A phenylalanine on a loop of the target, large ribosomal subunit protein bL27 from Flavobacterium psychrophilum, lay against the heavy chain (HC) of the starting antibody Fv. From there the site ran across neighbouring strands to the target's C-terminal end, which met the light chain (LC). All structures and binding effects described here were computed, and none was measured.

Target sequence: MAHKKGVGSSKNGRESESKRLGVKIFGGQAAIAGNIIVRQRGSKHNPGENVYMGKDHTLHARVAGLVKFQKKGENKSYVSVVAFEA

Starting Fv: VH: QVQLQQSGPRLVRPSQTLSLTCAISGDSIDTIDASWSWIRQSPSRGLEWLGRTYPFWDGRNDYAVSVKSRITVNPDTSRNQFTLQLNSVTPEDTALYYCARLNFGVSDYANAFDYWGQGTLVTVSS VL: QSALTQPASVSGSPGQSITISCTGTSSMVRFIQFVSWYQQHPDKAPKVLLYEAKKRASGVSSRFSGSKSGNTASLTISGLQAEDQADYHCSSVDSNNAQVFGGGTKLTVL

Predicted complex (target, then binder):
Amino acid sequence: MAHKKGVGSSKNGRESESKRLGVKIFGGQAAIAGNIIVRQRGSKHNPGENVYMGKDHTLHARVAGLVKFQKKGENKSYVSVVAFEA
Amino acid sequence: QVQLQQSGPRLVRPSQTLSLTCAISGDSIDTIDASWSWIRQSPSRGLEWLGRTYPFWDGRNDYAVSVKSRITVNPDTSRNQFTLQLNSVTPEDTALYYCARLNFGVSDYANAFDYWGQGTLVTVSS
Amino acid sequence: QSALTQPASVSGSPGQSITISCTGTSSMVRFIQFVSWYQQHPDKAPKVLLYEAKKRASGVSSRFSGSKSGNTASLTISGLQAEDQADYHCSSVDSNNAQVFGGGTKLTVL
């Protein structure tokens, strides 16, 4: 009962057209330069420090480091990478 | 203000499933900048991370290699809680189990477990 | 074999400074900058002291400080007090995105 409530329904509702979309590297996870962090249709998530957006709105790590997500302002989300030190 | 309250059986027989629940108050489990983990502690192994869930990010999970074949961590956003299921337990699974929040936001306790449950000592024996 | 290694025990007298090391394997070198430190008193859950190697959590005394060099993070407690007697744990993320803990260090205040 507690195991699958909400999560199953949410996942099923999101799988049809957009199974290639979504977060590929979660917050607190490591990325290398060029890695796709988020595939999205629009700019729901915005590039922050050390992240760049491609023509198709895909967010990429600019450098190797640890991925961060944050909410800024009303409905804005930003993705950043904290670079590994040399 | 955020509190993690654990519940579940304290005695489990070998070969059965260990199930624990962590209920969150003072904030939503469904936050963009956090993941939620189960961690256990024993005298022989110290603290051992078992797995985590990302409820905001469709409930995806990561599991430690040592338990990956036996573990499930499930969020329940409607009840603001998440659960641990560890199948086929043996006496080696006897430990003090904690739930904890990992913060990965920009300006707070980044990459740290900033809130912990009270702990549940689970004994696996006949 | 833990990816993070701590000494099993450390001791010091009131008023002294002590340092607890957390040494990573070669694969952990770049993750040392994300080490967090926890204090755990008997029968209590761990409490975060430091994060990102050097930053103090809110409400934590400035007697606790962190540093890093190469593959090692260090926790230094200055002005040692009786209530500092506890277990201390380091943790970080590894290259497989798993969370790892050091083996823990028991601090005895003499």

Numbering runs sequentially along each chain, and residues without an HC or LC label belong to the target. Each mutant was made from, and compared with, the best design so far, called the template.

Changing LC Phe34 to Met, in CDR-L1, gave a mutant predicted to bind worse. The ring had rested on a hydrophobic patch formed by target Leu66, Val82 and Phe84. Methionine missed Val82, and LC Val93 also parted from Leu66. A flexible chain probably covered this patch less well than a flat ring.

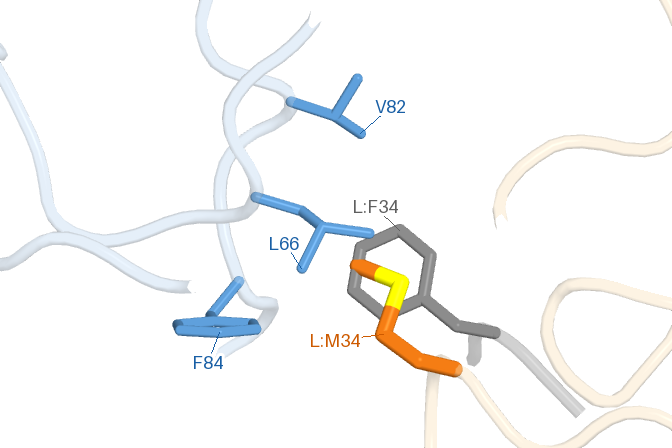
LC Phe34 to Met, with the old side chain in gray, the new one in orange, and target Leu66, Val82 and Phe84 in blue. In every panel, a dashed line is a polar contact in that particular model; the description keeps to bonds found in a majority of the models.

HC Phe104 to Val, in CDR-H3, was expected to help. Phenylalanine had lain against target Gly27, Gly28 and Phe69. Valine kept the glycine contacts and exchanged the packing on Phe69 for a hydrogen bond between the two backbones. Glycines allow a close approach, and the smaller side chain may have let the loop take advantage of this. The mutant became the template.

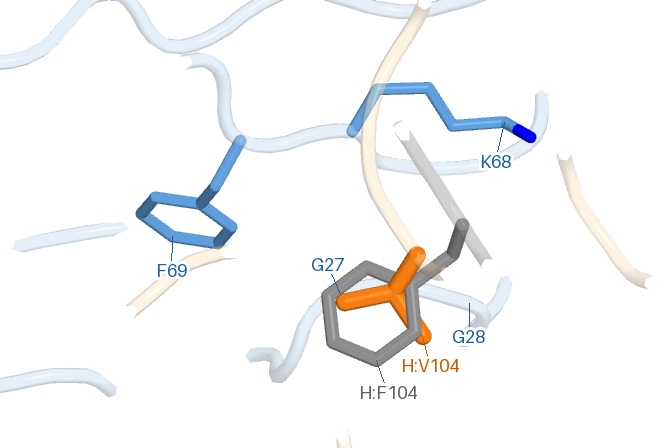
HC Phe104 to Val, beside target Gly27, Gly28, Lys68 and Phe69.

HC Trp57 to Ile, in CDR-H2, was inferior by the score. Tryptophan had spanned target Val23, Phe26, His45 and Phe69, whereas isoleucine found no lasting partner. Contacts gained by HC Tyr54 with Gln29 and HC Pro55 with Phe26 did not compensate. A branched hydrophobic side chain with nothing to rest on may have suited this loop poorly.

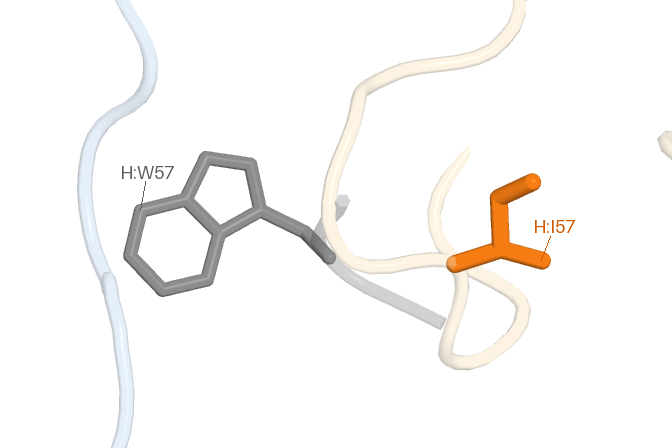
HC Trp57 to Ile, with the old binder laid onto the new pose and no target residue close enough to draw.

With HC Asp58 changed to Glu, also in CDR-H2, predicted binding stayed about the same. Aspartate had made no consistent contact, while the longer glutamate reached target Lys11. However, HC Arg60 now lay near the target's Lys5, Arg14 and Arg20, and repulsion among these positive charges may have cancelled any benefit. The template was kept.

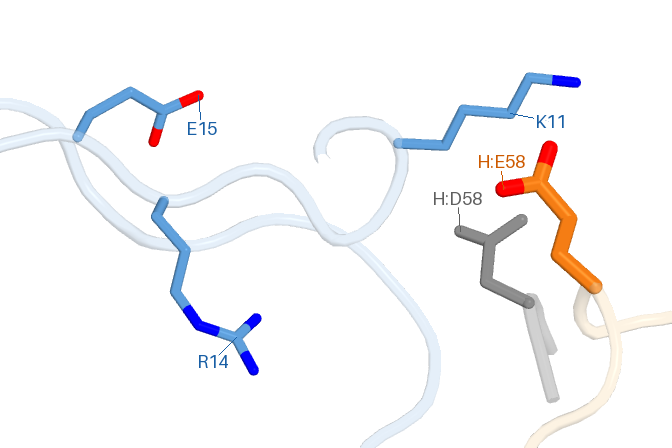
HC Asp58 to Glu, near target Lys11, Arg14 and Glu15.

LC Glu52 to Tyr, in CDR-L2, was expected to hurt. Glutamate had only grazed target Lys68, and tyrosine settled against Val82. CDR-H3 gained hydrogen bonds, but HC Val104 lost its contact with Gly28 and its backbone bond to Phe69, and HC Val106 left Lys68. The added ring seemed to disturb more useful contacts than it supplied.

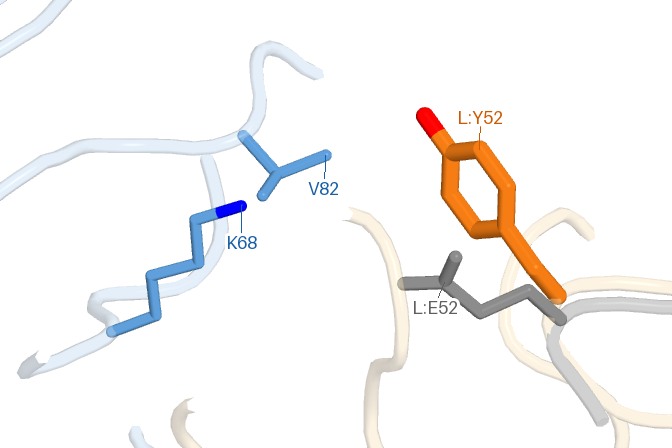
LC Glu52 to Tyr, with target Lys68 and Val82.

The CDR-H2 mutant HC Gly59 to Glu was predicted to bind worse. Where glycine had no regular partner, glutamate formed a salt bridge with target Arg20. Yet HC Arg60 came away from Phe26, HC Ile32 from Lys71 and HC Val104 from Gly28. Glycine permits unusual backbone angles, so replacing it may have shifted the fit at a cost that the new contacts could not repay.

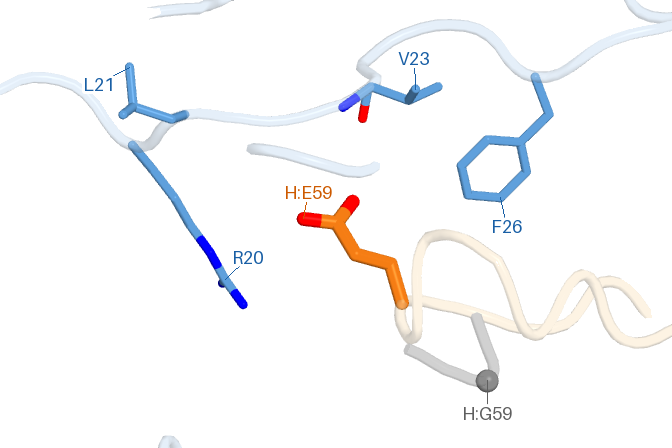
HC Gly59 to Glu, with the old binder laid onto the new pose near target Arg20, Leu21, Val23 and Phe26.

HC Asn111 to Asp, in CDR-H3, was superior by the score. The hydrogen bond from asparagine to target Lys68 became a salt bridge, with no contacts gained or lost elsewhere. Because the two side chains have nearly the same shape, the benefit most likely came from placing a negative charge beside the lysine. This change was carried forward.

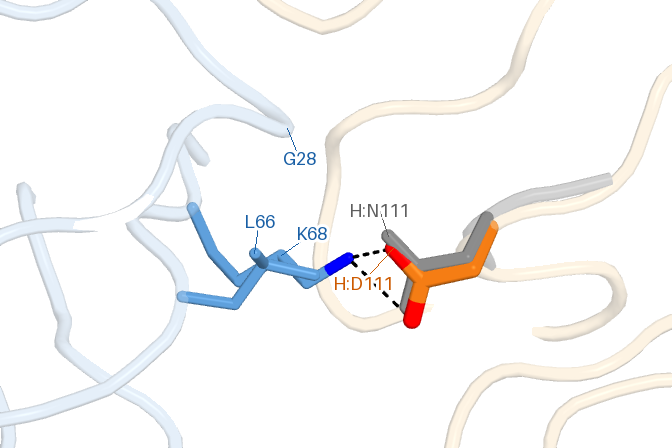
HC Asn111 to Asp, beside target Gly28, Leu66 and Lys68.

Changing HC Val106 to Tyr in the same loop was expected neither to help nor to hurt. Tyrosine retained valine's packing on target Lys68 and Gln70 and extended to Ser80 and Val82. The contacts did not explain why this wider coverage brought no advantage, and valine stayed.

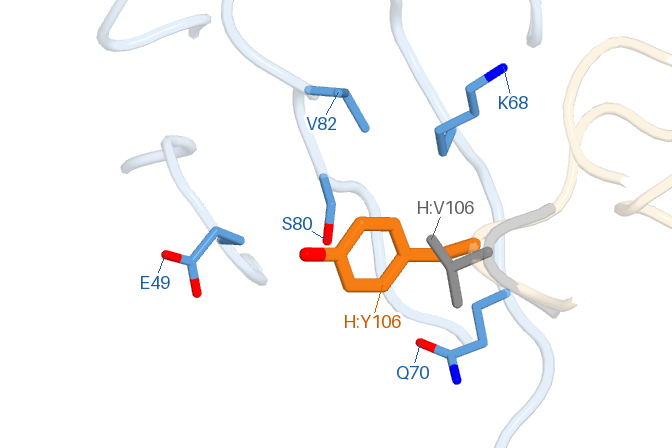
HC Val106 to Tyr, with target Glu49, Lys68, Gln70, Ser80 and Val82.

HC Trp57 to Ser gave a mutant predicted to bind better. Serine gave up the packing on target Val23, His45 and Phe69 and merely brushed Phe26. Nearby, HC Tyr54 traded a hydrogen bond to the Gly27 backbone for packing and a hydrogen bond with Gln29. Isoleucine had brought similar gains at Gln29 with the opposite outcome, though on an earlier template, so those gains could not be the whole explanation. Perhaps a small polar residue was easier to leave exposed. Serine entered the template.

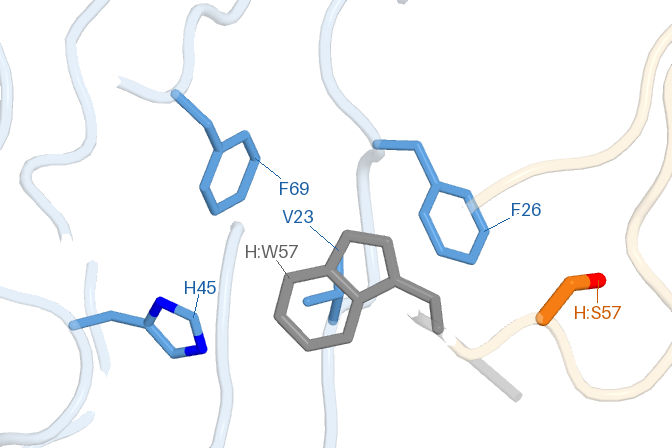
HC Trp57 to Ser, with target Val23, Phe26, His45 and Phe69.

LC Phe34 to Tyr was expected to hurt. The ring still covered target Leu66, Val82 and Phe84, and tyrosine added a hydrogen bond to the Val82 backbone. Its neighbour LC Gln33, however, lost its bonds to the backbone of Ala83 and Glu85. Accommodating the hydroxyl apparently disrupted a more valuable arrangement.

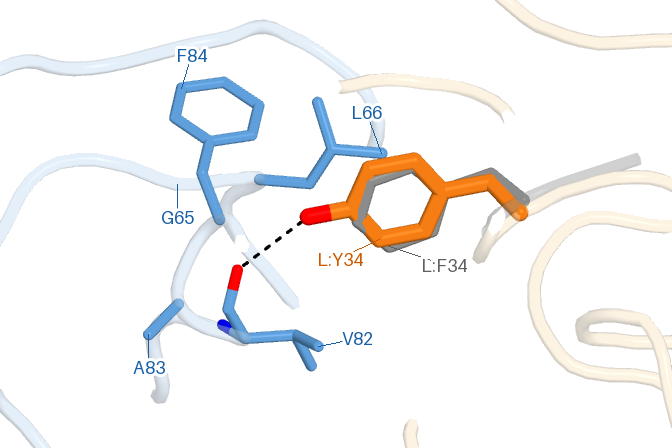
LC Phe34 to Tyr, among target Gly65, Leu66, Val82, Ala83 and Phe84.

By the score, LC Glu52 to Asp was level with the template. The shorter acid lost the faint contact with target Lys68, while HC Thr31 went from hydrogen bonding with Lys71 to resting against it. The glutamate's reach toward Lys68 therefore seemed to matter little, and the change was not adopted.

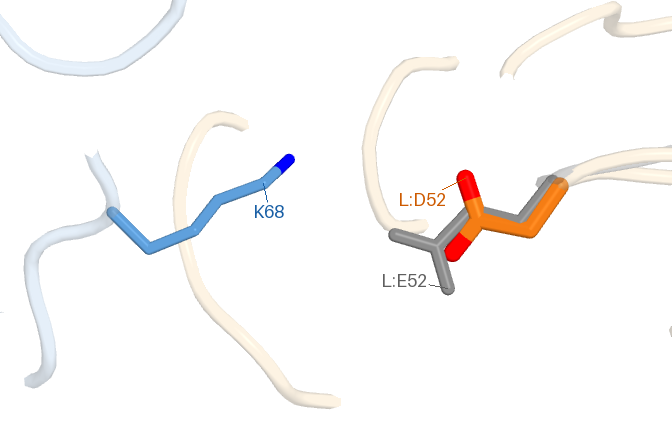
LC Glu52 to Asp, near target Lys68.

HC Val104 to Thr left predicted binding essentially unchanged. Threonine, which has valine's branched shape, preserved both the packing on target Gly27 and Gly28 and the backbone bond to Phe69. A salt bridge also appeared between HC Asp58 and Arg20, without a net gain. Size appeared to matter more than polarity here, and the template retained valine.

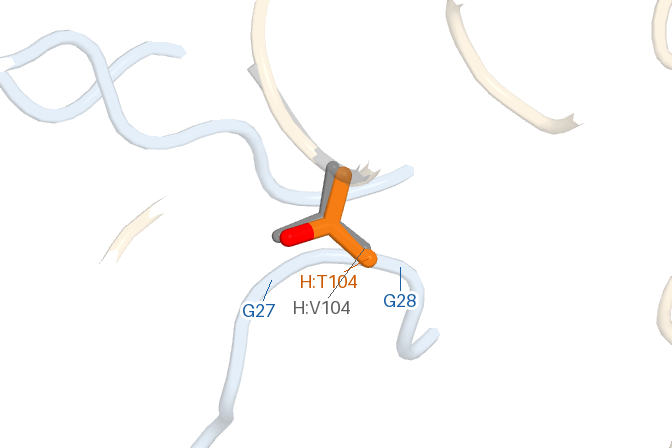
HC Val104 to Thr, against target Gly27 and Gly28.

HC Val104 to Tyr was predicted to bind far worse. Tyrosine still touched the target glycines and bonded to the Gly27 backbone, but the backbone bond to Phe69 disappeared. HC Tyr54 and HC Asp62 also lost their hydrogen bonds to Gln29, and HC Val106 left Lys68. Taken with the original phenylalanine, this suggested that an aromatic ring was too bulky to let the backbones meet.

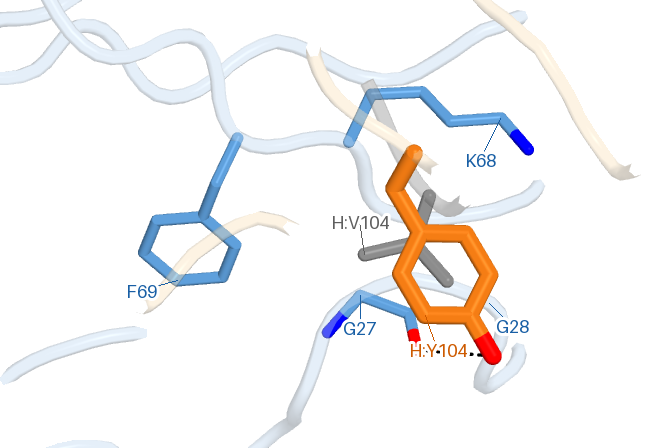
HC Val104 to Tyr, beside target Gly27, Gly28, Lys68 and Phe69.

In CDR-H2, HC Tyr54 to Met was inferior by the score. Tyrosine had lain against target Phe26 and Gln29 and hydrogen bonded to the latter. Methionine kept only Phe26, which HC Arg60 no longer touched, although other HC residues gained contacts with Phe26 and Val23. The position probably benefited from a ring and a polar group in one side chain.

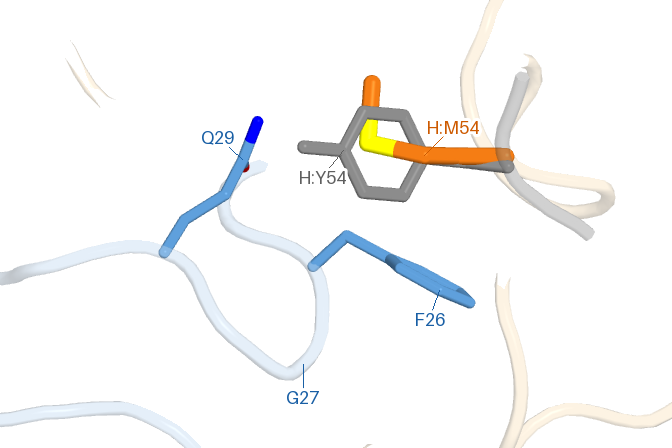
HC Tyr54 to Met, with target Phe26, Gly27 and Gln29.

Changing LC Gln33 to Asn, in CDR-L1, was expected to hurt. Glutamine had rested on target Glu85 and bonded to the backbone of Ala83 and Glu85. Asparagine managed only a hydrogen bond to Glu85, and a new salt bridge from LC Glu52 to target Lys68 did not make up the difference. The shorter amide probably could not span the same backbone groups.

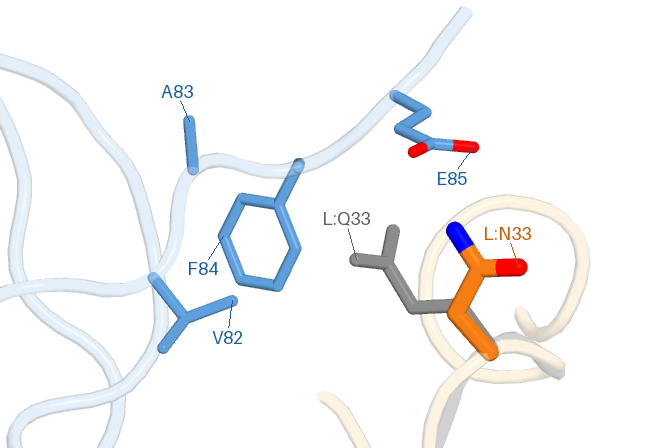
LC Gln33 to Asn, beside target Val82, Ala83, Phe84 and Glu85.

The mutant LC Gln33 to Ile was predicted to bind worse. Isoleucine stayed against target Glu85, but its nonpolar side chain could not replace the hydrogen bonds to the backbone, and HC Tyr54 also lost its bond to Gln29. Together, asparagine and isoleucine implied that both the length and the amide of glutamine mattered.

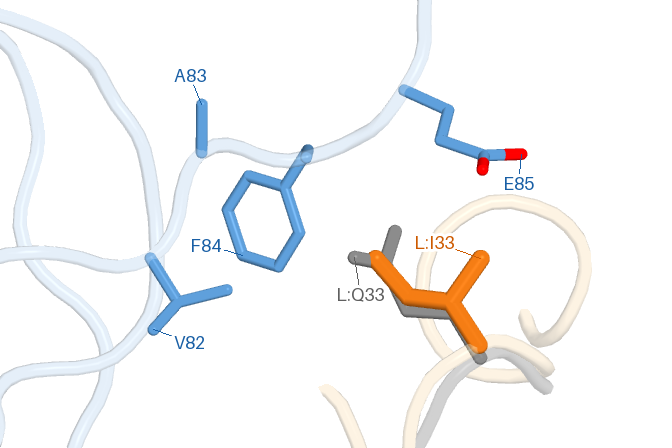
LC Gln33 to Ile, beside target Val82, Ala83, Phe84 and Glu85.

The best design combined HC Trp57 to Ser, HC Phe104 to Val and HC Asn111 to Asp with an unaltered LC. It was predicted to bind far better than the starting Fv, and its interface was modelled with confidence.

Final Fv: VH: QVQLQQSGPRLVRPSQTLSLTCAISGDSIDTIDASWSWIRQSPSRGLEWLGRTYPFSDGRNDYAVSVKSRITVNPDTSRNQFTLQLNSVTPEDTALYYCARLNVGVSDYADAFDYWGQGTLVTVSS VL: QSALTQPASVSGSPGQSITISCTGTSSMVRFIQFVSWYQQHPDKAPKVLLYEAKKRASGVSSRFSGSKSGNTASLTISGLQAEDQADYHCSSVDSNNAQVFGGGTKLTVL

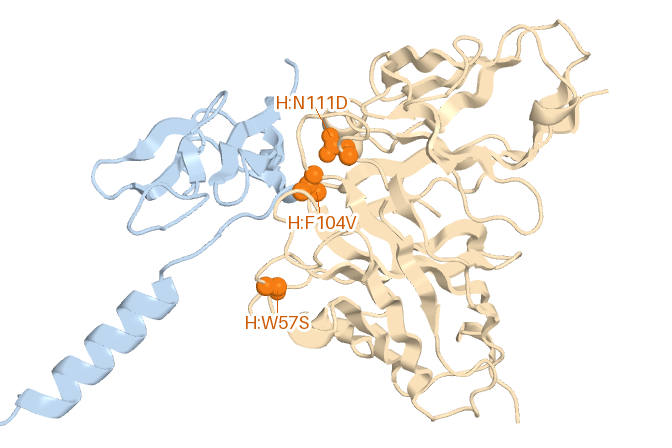
The whole final complex, with the target in pale blue, the binder in pale orange and side chains that differ from the start as orange spheres.

Against this target, the predictions favored a compact CDR-H3 residue, valine or threonine at HC 104, lying over Gly27 and Gly28 while its backbone paired with Phe69. They also favored aspartate at HC 111 opposite target Lys68, with valine sufficient at HC 106. Around target Phe26 and Gln29, they preferred tyrosine at HC 54 and a small polar serine at HC 57. HC Arg60 and HC Asp62 completed that region, and CDR-H1 met His45, Phe69 and Lys71, although these binder positions were not varied.

On the LC side, the predictions favored phenylalanine at LC 34 over the patch of Leu66, Val82 and Phe84, and glutamine at LC 33 to reach the backbone of Ala83 and Glu85. They argued against replacing either residue, and against aromatic rings at HC 104, isoleucine at HC 57, glutamate at HC 59 and tyrosine at LC 52. Added contacts were generally not expected to help when they came at the expense of the hydrogen bonds to Gln29 or to the backbone of Phe69, Ala83 and Glu85.